# Mutating an antibody against an Alcanivorax terminase

The target is a terminase from an unclassified Alcanivorax, possibly just one domain of it: MTSETPSHLTDKGQELFSKLQQDYDIFDPDGVVLLTAAVECFDRVNECRGIIAKEGLTDLDRFGQSRPHPCVKIERDARAQMLASIRALNLGIETPVM

The starting antibody Fv, numbered sequentially along each chain, is: VH: QVQLVQSGAEVKKPGSSVKVSCKASGYTSIFMDIHWVRQAPGQGLEWMGVITLAIGNPDYNQRFKGRVTITADESTSTAYMELSSLRSEDTAVYYCARSNWDEYYFQYWGQGTLVTVSS VL: DIVMTQTPLSLSVTPGQPASISCRSSRSLLDDDGIQYHHWYLQKPGQSPQLLIYKASNRFIGVPDRFSGSGSGTDFTLKISRVEAEDVGVYYCSQHEVAWFTFGQGTKLEIK

Co-folded model of the target and the binder:
Amino acid sequence: MTSETPSHLTDKGQELFSKLQQDYDIFDPDGVVLLTAAVECFDRVNECRGIIAKEGLTDLDRFGQSRPHPCVKIERDARAQMLASIRALNLGIETPVM
Amino acid sequence: QVQLVQSGAEVKKPGSSVKVSCKASGYTSIFMDIHWVRQAPGQGLEWMGVITLAIGNPDYNQRFKGRVTITADESTSTAYMELSSLRSEDTAVYYCARSNWDEYYFQYWGQGTLVTVSS
Amino acid sequence: DIVMTQTPLSLSVTPGQPASISCRSSRSLLDDDGIQYHHWYLQKPGQSPQLLIYKASNRFIGVPDRFSGSGSGTDFTLKISRVEAEDVGVYYCSQHEVAWFTFGQGTKLEIK
């Protein structure tokens, strides 16, 4: 079964989706849903990196006090959610090298 | 047991570039982050950038933007760091270090690669 | 950038005596969840750095219990309850937010 790459993903997201789908044979409907969710998180991570690169790691709160940029936590949470989806796909198993 | 094995020492002239490799062996996650940290002689540690091996999504310390390129070859579990337009101040030991994708502390370190930049 | 400032930069300790190293961050490292992305590393002479303490106070596996980390916000402390000869080296504090790291300038511990 050939699965279409979800069009709402970024160009990099679509590339990652296709790579993981083919490398791990993810064509069942439940697997595709999980993979889509994982790659949506990947796109979120990249978006946050871009914002932080422009705006810096520090921001001001409504009282004018220094705080971490809001995207720092959003990126961290997106990475954790991506790993959760990857683990649900059973892709987190380490493979010995050499 | 995870090991990070780096390429050997290099001597370079100013204005050239160097490419250091870091091969992960042992148990490897597809979401392993490889960081590059350098240490000039007698100096402290300086973070240069990171890549996720399976994804190839690098990020850089802005101090090195434009001179450093970090790449990965997933099939060999190897990360590469290339530093261009070398200056004498770039003489340092270059370490690779591993973190997990969602945790940013360096559990494992490579043995280091001495890069000497001299005329 | 977040600047990490260690004190002292050098420390001479008689074996069996305690040692304490301070690390100050230019910005609070405390997030909403109470997690502090602050870590300690030891670089023994001629070796690569090794992790000692992660997330302010957690000893990494295999690290002796004489090492402890504490602190919150901007002020962090590494303590060694009884210094041994194998503890010689340079201690670095560090912080991370996603996609960047900074290190303190290092504290050299010597046996006197």
């Amino acid at each position: 079964m050939t699965s279409e790459t979800p069009s709402h993903l970024t160009d990099k997201g679509q590339e990652l989706f296709s790579k993981l789908q083919q490398d791990y044979d993810i064509f069942d409907p439940d697997g595709v849903v999980l993979l889509t969710a994982a790659v949506e998180c990947f796109d979120r991570v990249n978006e946050c990196r871009g914002i932080i690169a422009k705006e810096g790691l520090t921001d001001l709160d409504r009282f004018g006090q220094s705080r971490p940029h809001p995207c720092v936590k959003i990126e961290r949470d997106a990475r954790a959610q991506m790993l959760a989806s990857i683990r649900a796909l059973n892709l987190g198993i380490e493979t010995p090298v050499m | 047991q995870v090991q990070l094995v780096q390429s050997g020492a290099e001597v370079k002239k100013p204005g050239s570039s160097v490419k250091v490799s870091c091969k992960a062996s042992g148990y490897t996650s597809i979401f392993m982050d490889i960081h590059w940290v350098r240490q000039a002689p007698g100096q402290g540690l300086e973070w240069m950038g990171v890549i996720t091996l399976a994804i190839g999504n690098p990020d850089y310390n802005q101090r090195f933007k434009g001179r450093v390129t970090i790449t990965a070859d997933e099939s060999t579990s190897t990360a590469y760091m290339e530093l261009s337009s070398l200056r004498s101040e770039d003489t340092a030991v270059y370490y690779c270090a591993r973190s997990n994708w969602d945790e940013y502390y360096f559990q494992y370190w490579g043995q280091g690669t001495l890069v000497t930049v001299s005329s | 950038d977040i600047v990490m400032t260690q004190t002292p930069l050098s420390l001479s300790v008689t074996p069996g005596q305690p040692a304490s190293i301070s690390c100050r961050s230019s910005r609070s490292l405390l997030d909403d969840d109470g997690i502090q992305y602050h870590h300690w590393y030891l670089q023994k002479p001629g070796q690569s750095p090794q992790l000692l303490i992660y997330k302010a106070s957690n000893r990494f596996i295999g690290v002796p219990d004489r090492f402890s980390g504490s602190g919150s916000g901007t002020d962090f402390t590494l303590k060694i309850s009884r210094v041994e000869a194998e503890d010689v080296g340079v201690y670095y504090c560090s912080q991370h937010e996603v996609a960047w790291f900074t290190f303190g300038q290092g504290t050299k511990l010597e046996i006197k």

Every structure and outcome here is a computed prediction, not a lab measurement.

## 1. Is heavy D59N + heavy W101L predicted to bind the target worse?

No, about equally, so the starting design remains the incumbent. In CDR-H2, heavy N59 still rests against target R49 but lacks the charge for the old salt bridge. In CDR-H3, heavy L101 gives up tryptophan's hydrogen bond to the target R79 backbone, yet keeps its own backbone bond and its packing on R79 and M82. Neither lost bond seems essential.

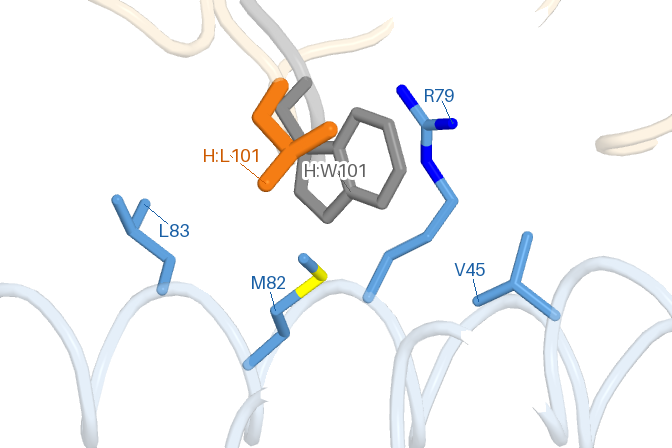
Heavy W101L beside target R79, M82 and L83, with the old side chain gray, the new one orange and the target's residues blue. In every panel, a dashed line is a polar contact in that particular model; the text goes by what most predictions agree on, which may be fewer bonds.

## 2. What is the expected effect of heavy T28Y + heavy I55L on binding?

Little or none, and the incumbent stays. Heavy T28, in CDR-H1, makes a backbone hydrogen bond with target T95, whereas tyrosine finds no lasting contact. Heavy L55 keeps target F42 but lets go of L16. Heavy D59's packing on target R49 and heavy E74's salt bridge to target K19 also disappear. The contacts don't explain why these losses cost so little.

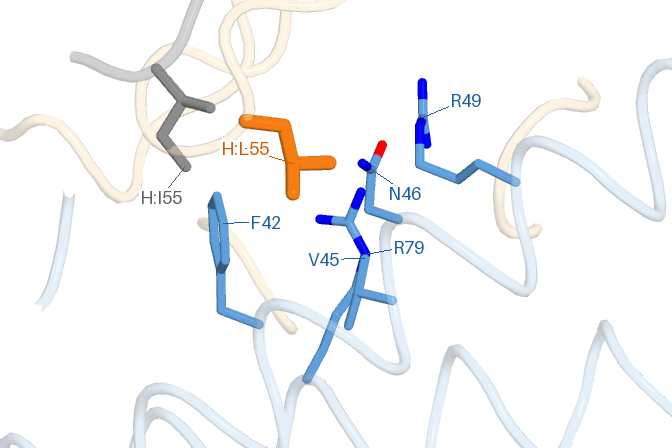
Heavy I55L near target F42, N46 and R49, with the old binder laid onto the new pose.

## 3. What does heavy S29H + light Y37Q do to predicted affinity?

It leaves it about unchanged, and neither mutation is kept. Heavy H29 lies against target E94, just as serine does. In CDR-L1, light Y37 packs against target R76, a common pairing of aromatic ring and arginine, while glutamine makes no steady contact. The interface apparently manages without that ring here.

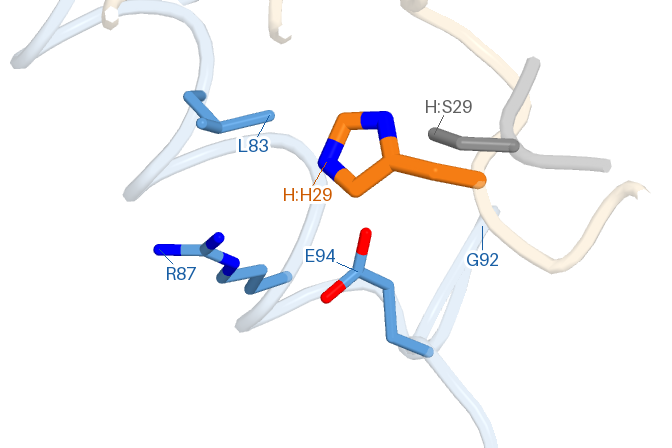
Heavy S29H with target L83, R87, G92 and E94.

## 4. Is heavy N57D + heavy W101F going to bind worse in the model?

No, about the same, so the incumbent holds. Heavy D57 trades asparagine's contacts with target F42, N46 and R49 for a salt bridge to K12. Heavy F101, like leucine, keeps the backbone bond to target R79 and the packing on R79 and M82. Elsewhere, heavy S29 leaves target E94, and light D33 ends up near the like-charged target D77. Gains and losses may simply cancel.

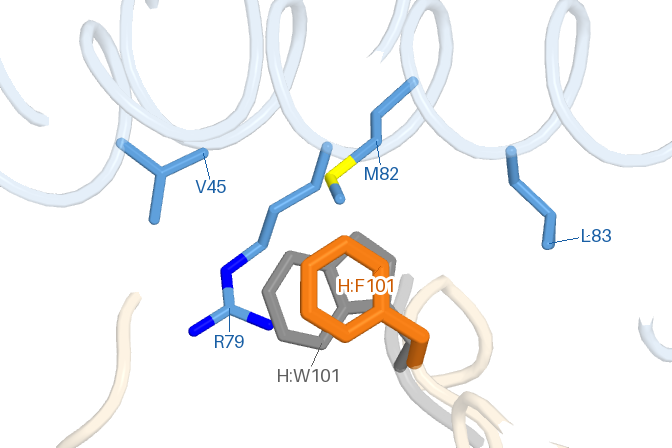
Heavy W101F among target V45, R79, M82 and L83.

## 5. How is heavy W101K + light V98T expected to affect binding?

It is expected to diminish binding sharply, and the mutant is dropped. In the incumbent, heavy W101 packs against target R79 and M82, and light V98, in CDR-L3, against target E75. The mutant has no reliable pose to inspect. Since leucine and phenylalanine are tolerated at heavy 101, a positive charge beside an arginine and a methionine is a plausible culprit, though the more polar light T98 could contribute.

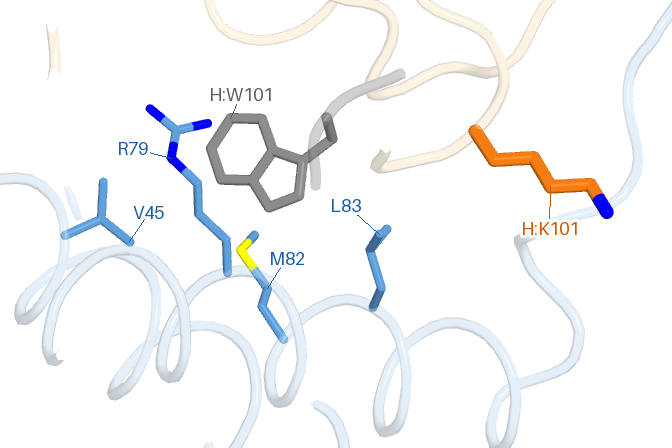
Heavy W101K near target R79, M82 and L83, with the mutant laid onto the earlier design's pose.

## 6. What happens to predicted affinity with heavy P58G + light Y37L?

It falls, and the incumbent stays. Heavy P58 only grazes target R49, while light Y37 packs against target R76. The model cannot place the mutant with confidence. Glycine may loosen a CDR-H2 loop that proline holds in shape, or leucine may suit the charged R76 poorly. Losing the ring alone is an unlikely explanation, given the tolerated light Y37Q.

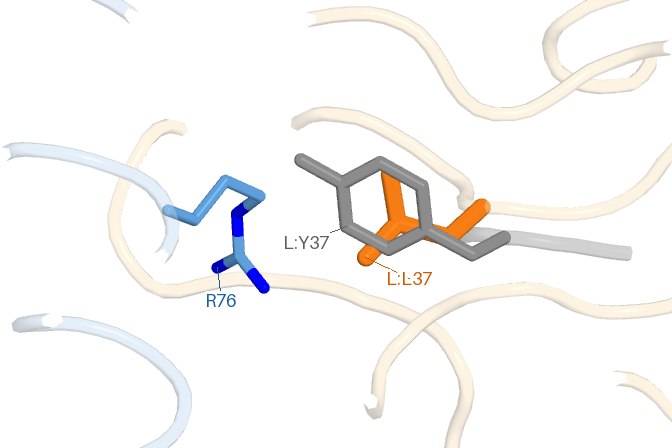
Light Y37L next to target R76.

## 7. Is heavy T28V + heavy S29N predicted to be a worse binder?

No, it is about equal, and nothing carries forward. Heavy V28 loses the backbone bond to target T95 and merely brushes E94, T95 and V97. Heavy N29 no longer rests on target E94, and heavy R98 loses its salt bridge to that residue. This suggests that the target's C-terminal tail contributes little.

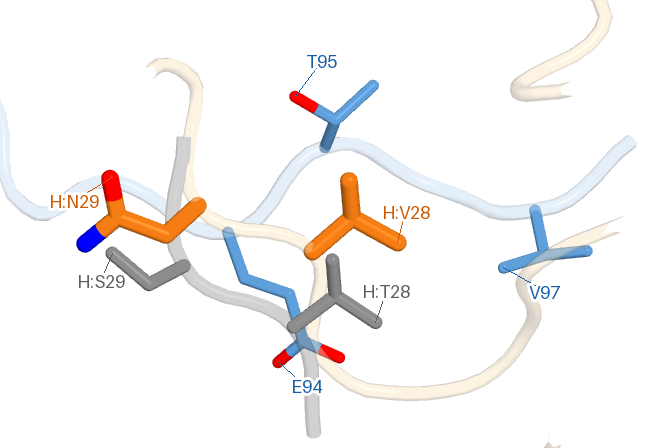
Heavy T28V + heavy S29N alongside target E94, T95 and V97.

## 8. What effect should we expect from heavy I30Y + heavy N57D?

Essentially none on predicted binding, so the incumbent remains. Heavy I30 scarcely reaches target Y24, but the larger tyrosine packs against K19, L20 and Y24 and hydrogen-bonds to D23. Heavy D57 replaces asparagine's contacts with salt bridges to target K12 and R49, and heavy Y104 gains packing on target R76. The interface looks richer, and the contacts don't explain the lack of benefit.

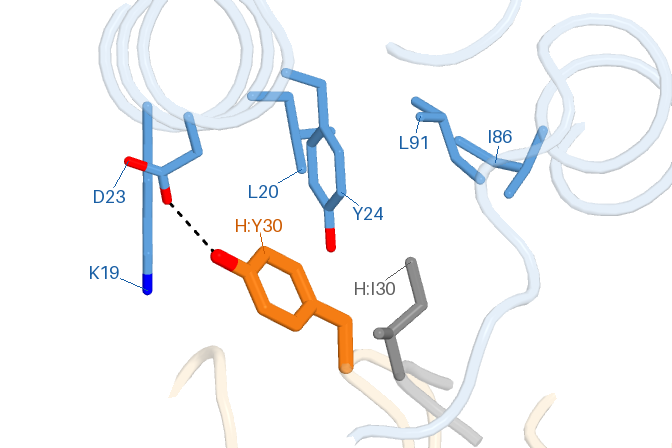
Heavy I30Y with target K19, L20, D23 and Y24.

## 9. What does heavy W101F + light W100P do to modelled affinity?

It leaves it roughly where it is, and the mutant is set aside. Heavy F101 again preserves the backbone bond to target R79 and the packing on R79 and M82. In CDR-L3, light W100 lies against target L57, which the much smaller proline hardly reaches. That hydrophobic contact appears dispensable.

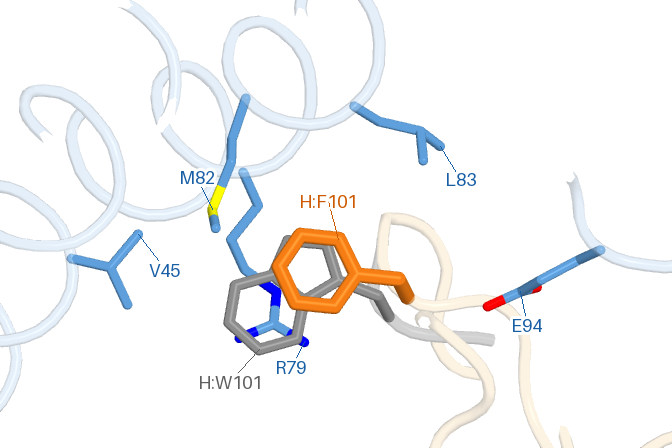
Heavy W101F facing target R79, M82 and L83.

## 10. Will heavy N57D + heavy Y104F bind worse, according to the prediction?

No, about equally, and the incumbent is unchanged. Heavy D57 again swaps target F42, N46 and R49 for a salt bridge to K12, and heavy S29 slips off target E94. In CDR-H3, heavy F104 lacks the hydroxyl for tyrosine's hydrogen bond to target R79, but packs against both R76 and R79. The ring seems to matter more than the hydroxyl.

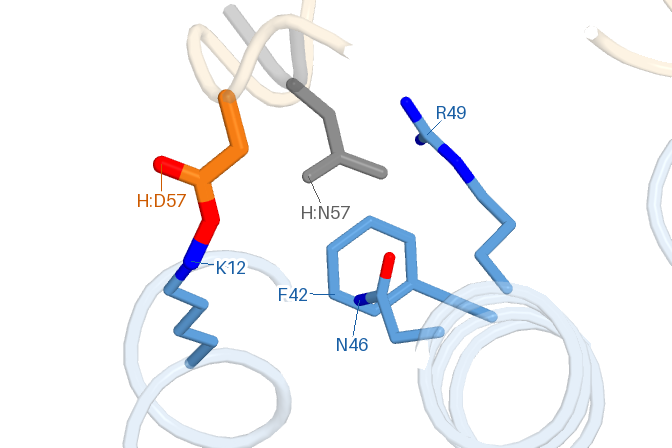
Heavy N57D among target K12, F42, N46 and R49.

## 11. What is the expected effect on binding of heavy T28S + heavy F31R?

Binding is expected to be far weaker, so both mutations are discarded. In the incumbent, heavy T28 bonds to the target T95 backbone and heavy F31 packs against target M82 and I86. No dependable pose emerges for the mutant. Heavy 28 has already accepted tyrosine and valine, so suspicion falls on heavy F31R, which would put a charge on a hydrophobic patch.

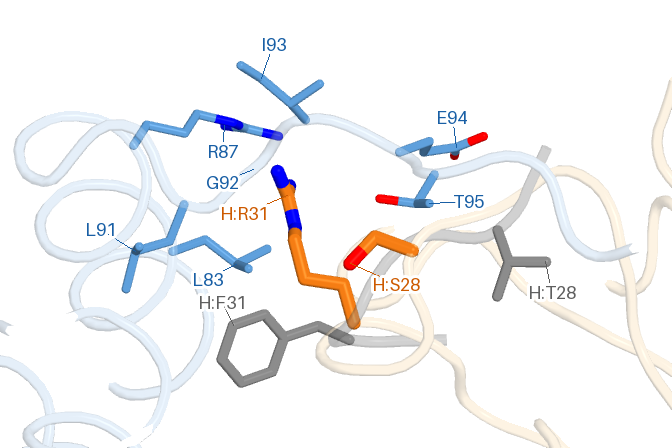
Heavy T28S + heavy F31R near target L83, R87, E94 and T95, with the mutant laid onto the earlier design's pose.

## 12. How does heavy Y104V + light Y37M change predicted affinity?

It lowers it, and the incumbent stands. Heavy Y104 packs and hydrogen-bonds with target R79, while light Y37 lies against target R76. The mutant's pose is too uncertain to give new contacts. Each tyrosine has been replaced before without harm, but this pair strips the rings from both arginines at once. That may be too much, or valine may simply be too short at heavy 104.

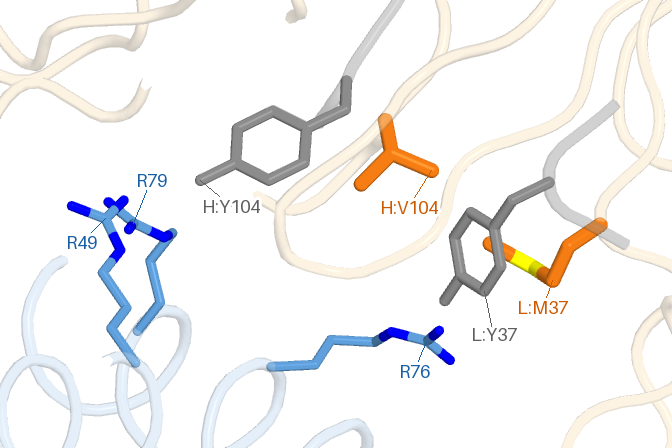
Heavy Y104V + light Y37M with target R49, R76 and R79.

## 13. Is heavy N57P + light D31T expected to bind worse?

No, about as well, and the incumbent stays. Heavy P57 gives up asparagine's hydrogen bonds and its packing on target F42, only skimming N46 and R49. Light 31, in CDR-L1, is at the fringe of target R76 with either side chain, and light R27 loses its packing on target P68. Together with the aspartate mutants, this makes heavy 57 look permissive.

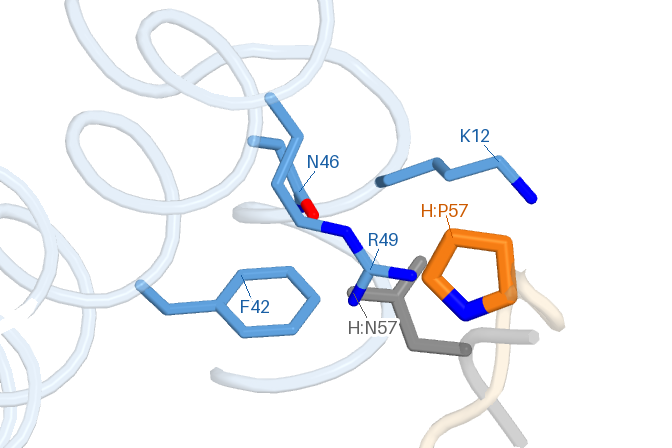
Heavy N57P beside target K12, F42, N46 and R49.

## 14. How should heavy I30L + heavy I55L affect binding?

No real effect is predicted, so neither is adopted, although the pose shifts. Heavy 30 goes from grazing target Y24 to grazing L16 and K19. Heavy L55 keeps target F42 and exchanges L16 for N46. Heavy F31 gains target I93 and heavy Y104 gains target R76, while heavy Y27 and S29 leave target E94. Changing the side chains' branching seems to redistribute packing without improving it.

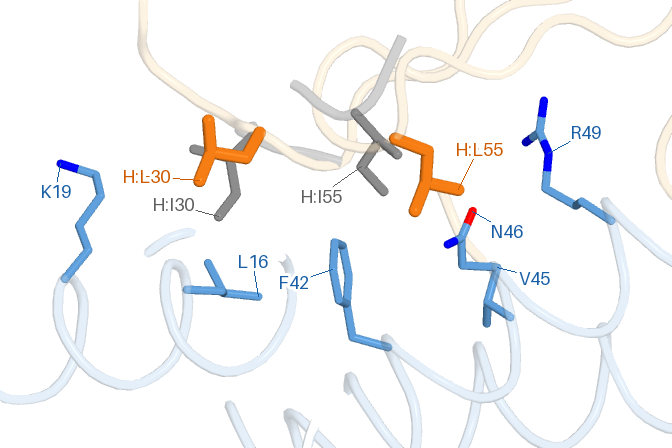
Heavy I30L + heavy I55L near target L16, K19, F42 and N46, with the old binder laid onto the new pose.

## 15. What does heavy G26T + light D32R do to computed affinity?

It leaves it about the same, and the incumbent continues. Heavy T26 packs against target V97 in place of glycine's backbone hydrogen bond. Light D32 hardly meets target K73, whereas the longer arginine lies against it despite their like charges. Both sites are probably peripheral enough to absorb such changes.

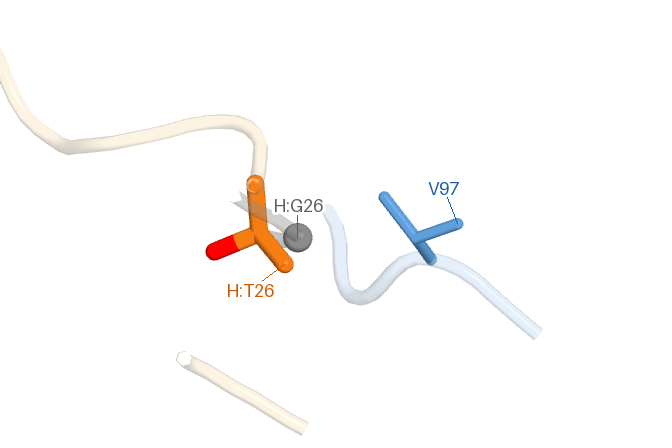
Heavy G26T next to target V97.

## 16. Is heavy I30R + heavy W101F going to bind worse, as modelled?

No, far better, and this mutant becomes the incumbent. Where isoleucine only brushes target Y24, heavy R30 packs against it and forms a hydrogen bond, though it also sits near the positive K19. Heavy F101 keeps the backbone bond and packing at target R79 and M82, and now reaches L83 too. Heavy D102 gains packing on target R79, and heavy Y104 on target R76. Heavy F31 loses target M82, and light E97 loses its salt bridge to target R76.

Heavy W101F brings no gain with its earlier partners, which points to heavy R30 or the combination. Contact with target Y24 is unlikely to be the whole story, since the heavy I30Y mutant also has it.

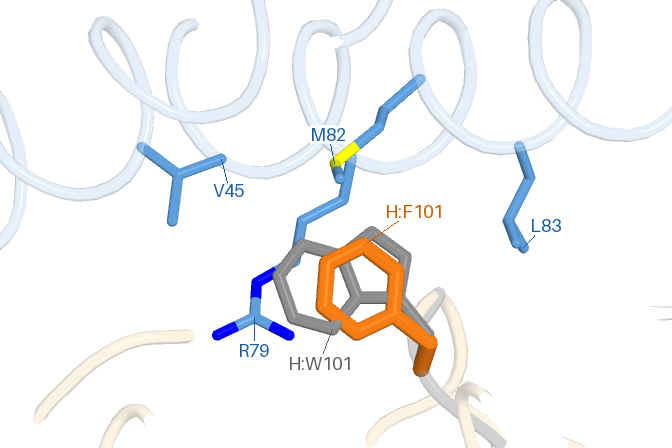
Heavy W101F against target V45, R79, M82 and L83.

## 17. What is the expected effect of heavy Y104F + light A99T?

It is expected to enhance binding over the new incumbent, and both mutations are kept. Heavy F104 packs against target R76 and R79, as tyrosine does in that design. Light A99, in CDR-L3, has no steady contact, while threonine lightly touches target R49, E75 and R79.

The larger changes lie nearby. Light D33 gains a salt bridge to target R76, light E97 a backbone hydrogen bond to it, and light D32 packing on target K73, while light E97 and V98 leave target V72. A light chain better seated around R76 may explain the gain, but neither mutation can be credited alone.

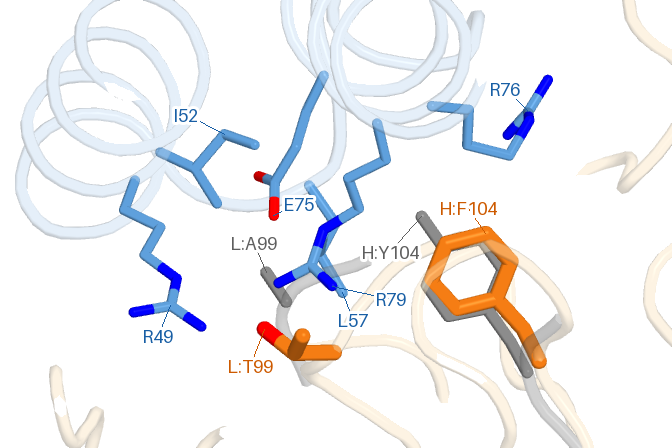
Heavy Y104F + light A99T with target R49, E75, R76 and R79.

## What this target wants from a binder

The best design carries heavy I30R + heavy W101F + heavy Y104F + light A99T. It is predicted to bind far better than the start, with moderate confidence in the modelled interface: VH: QVQLVQSGAEVKKPGSSVKVSCKASGYTSRFMDIHWVRQAPGQGLEWMGVITLAIGNPDYNQRFKGRVTITADESTSTAYMELSSLRSEDTAVYYCARSNFDEFYFQYWGQGTLVTVSS VL: DIVMTQTPLSLSVTPGQPASISCRSSRSLLDDDGIQYHHWYLQKPGQSPQLLIYKASNRFIGVPDRFSGSGSGTDFTLKISRVEAEDVGVYYCSQHEVTWFTFGQGTKLEIK

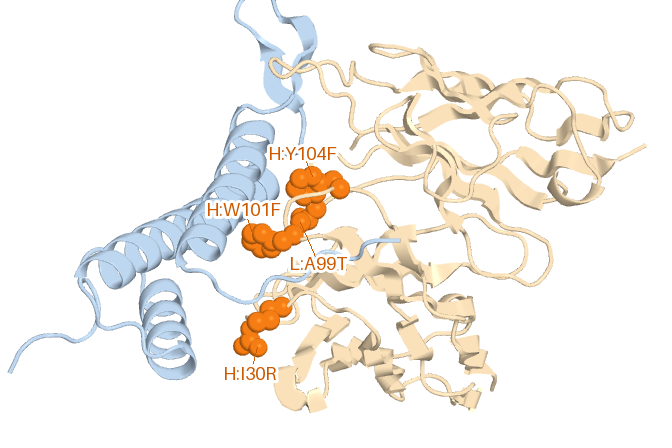
The final complex, with the target pale blue, the binder pale orange and the side chains that differ from the start as orange spheres.

The predictions favor hydrophobic side chains against target M82, L83 and I86, supplied by heavy F31 and F101. Around target R76 and R79, they favor rings backed by acids. Heavy F104 packs on both arginines, heavy D33 forms a salt bridge with R79, and light D31, D33 and Y37 engage R76. The best design also has arginine at heavy 30, reaching target Y24, and threonine at light 99, though each arrives with a partner mutation.

Heavy 26, 28, 29 and 57 and light 100 look forgiving, and extra contacts alone are no guarantee of a predicted gain. The clearest thing to avoid is a positive charge at heavy 31 or 101. Glycine at heavy 58, valine at heavy 104 and aliphatic side chains at light 37 also appear only in mutants predicted to bind worse, although all of these warnings come from paired mutations.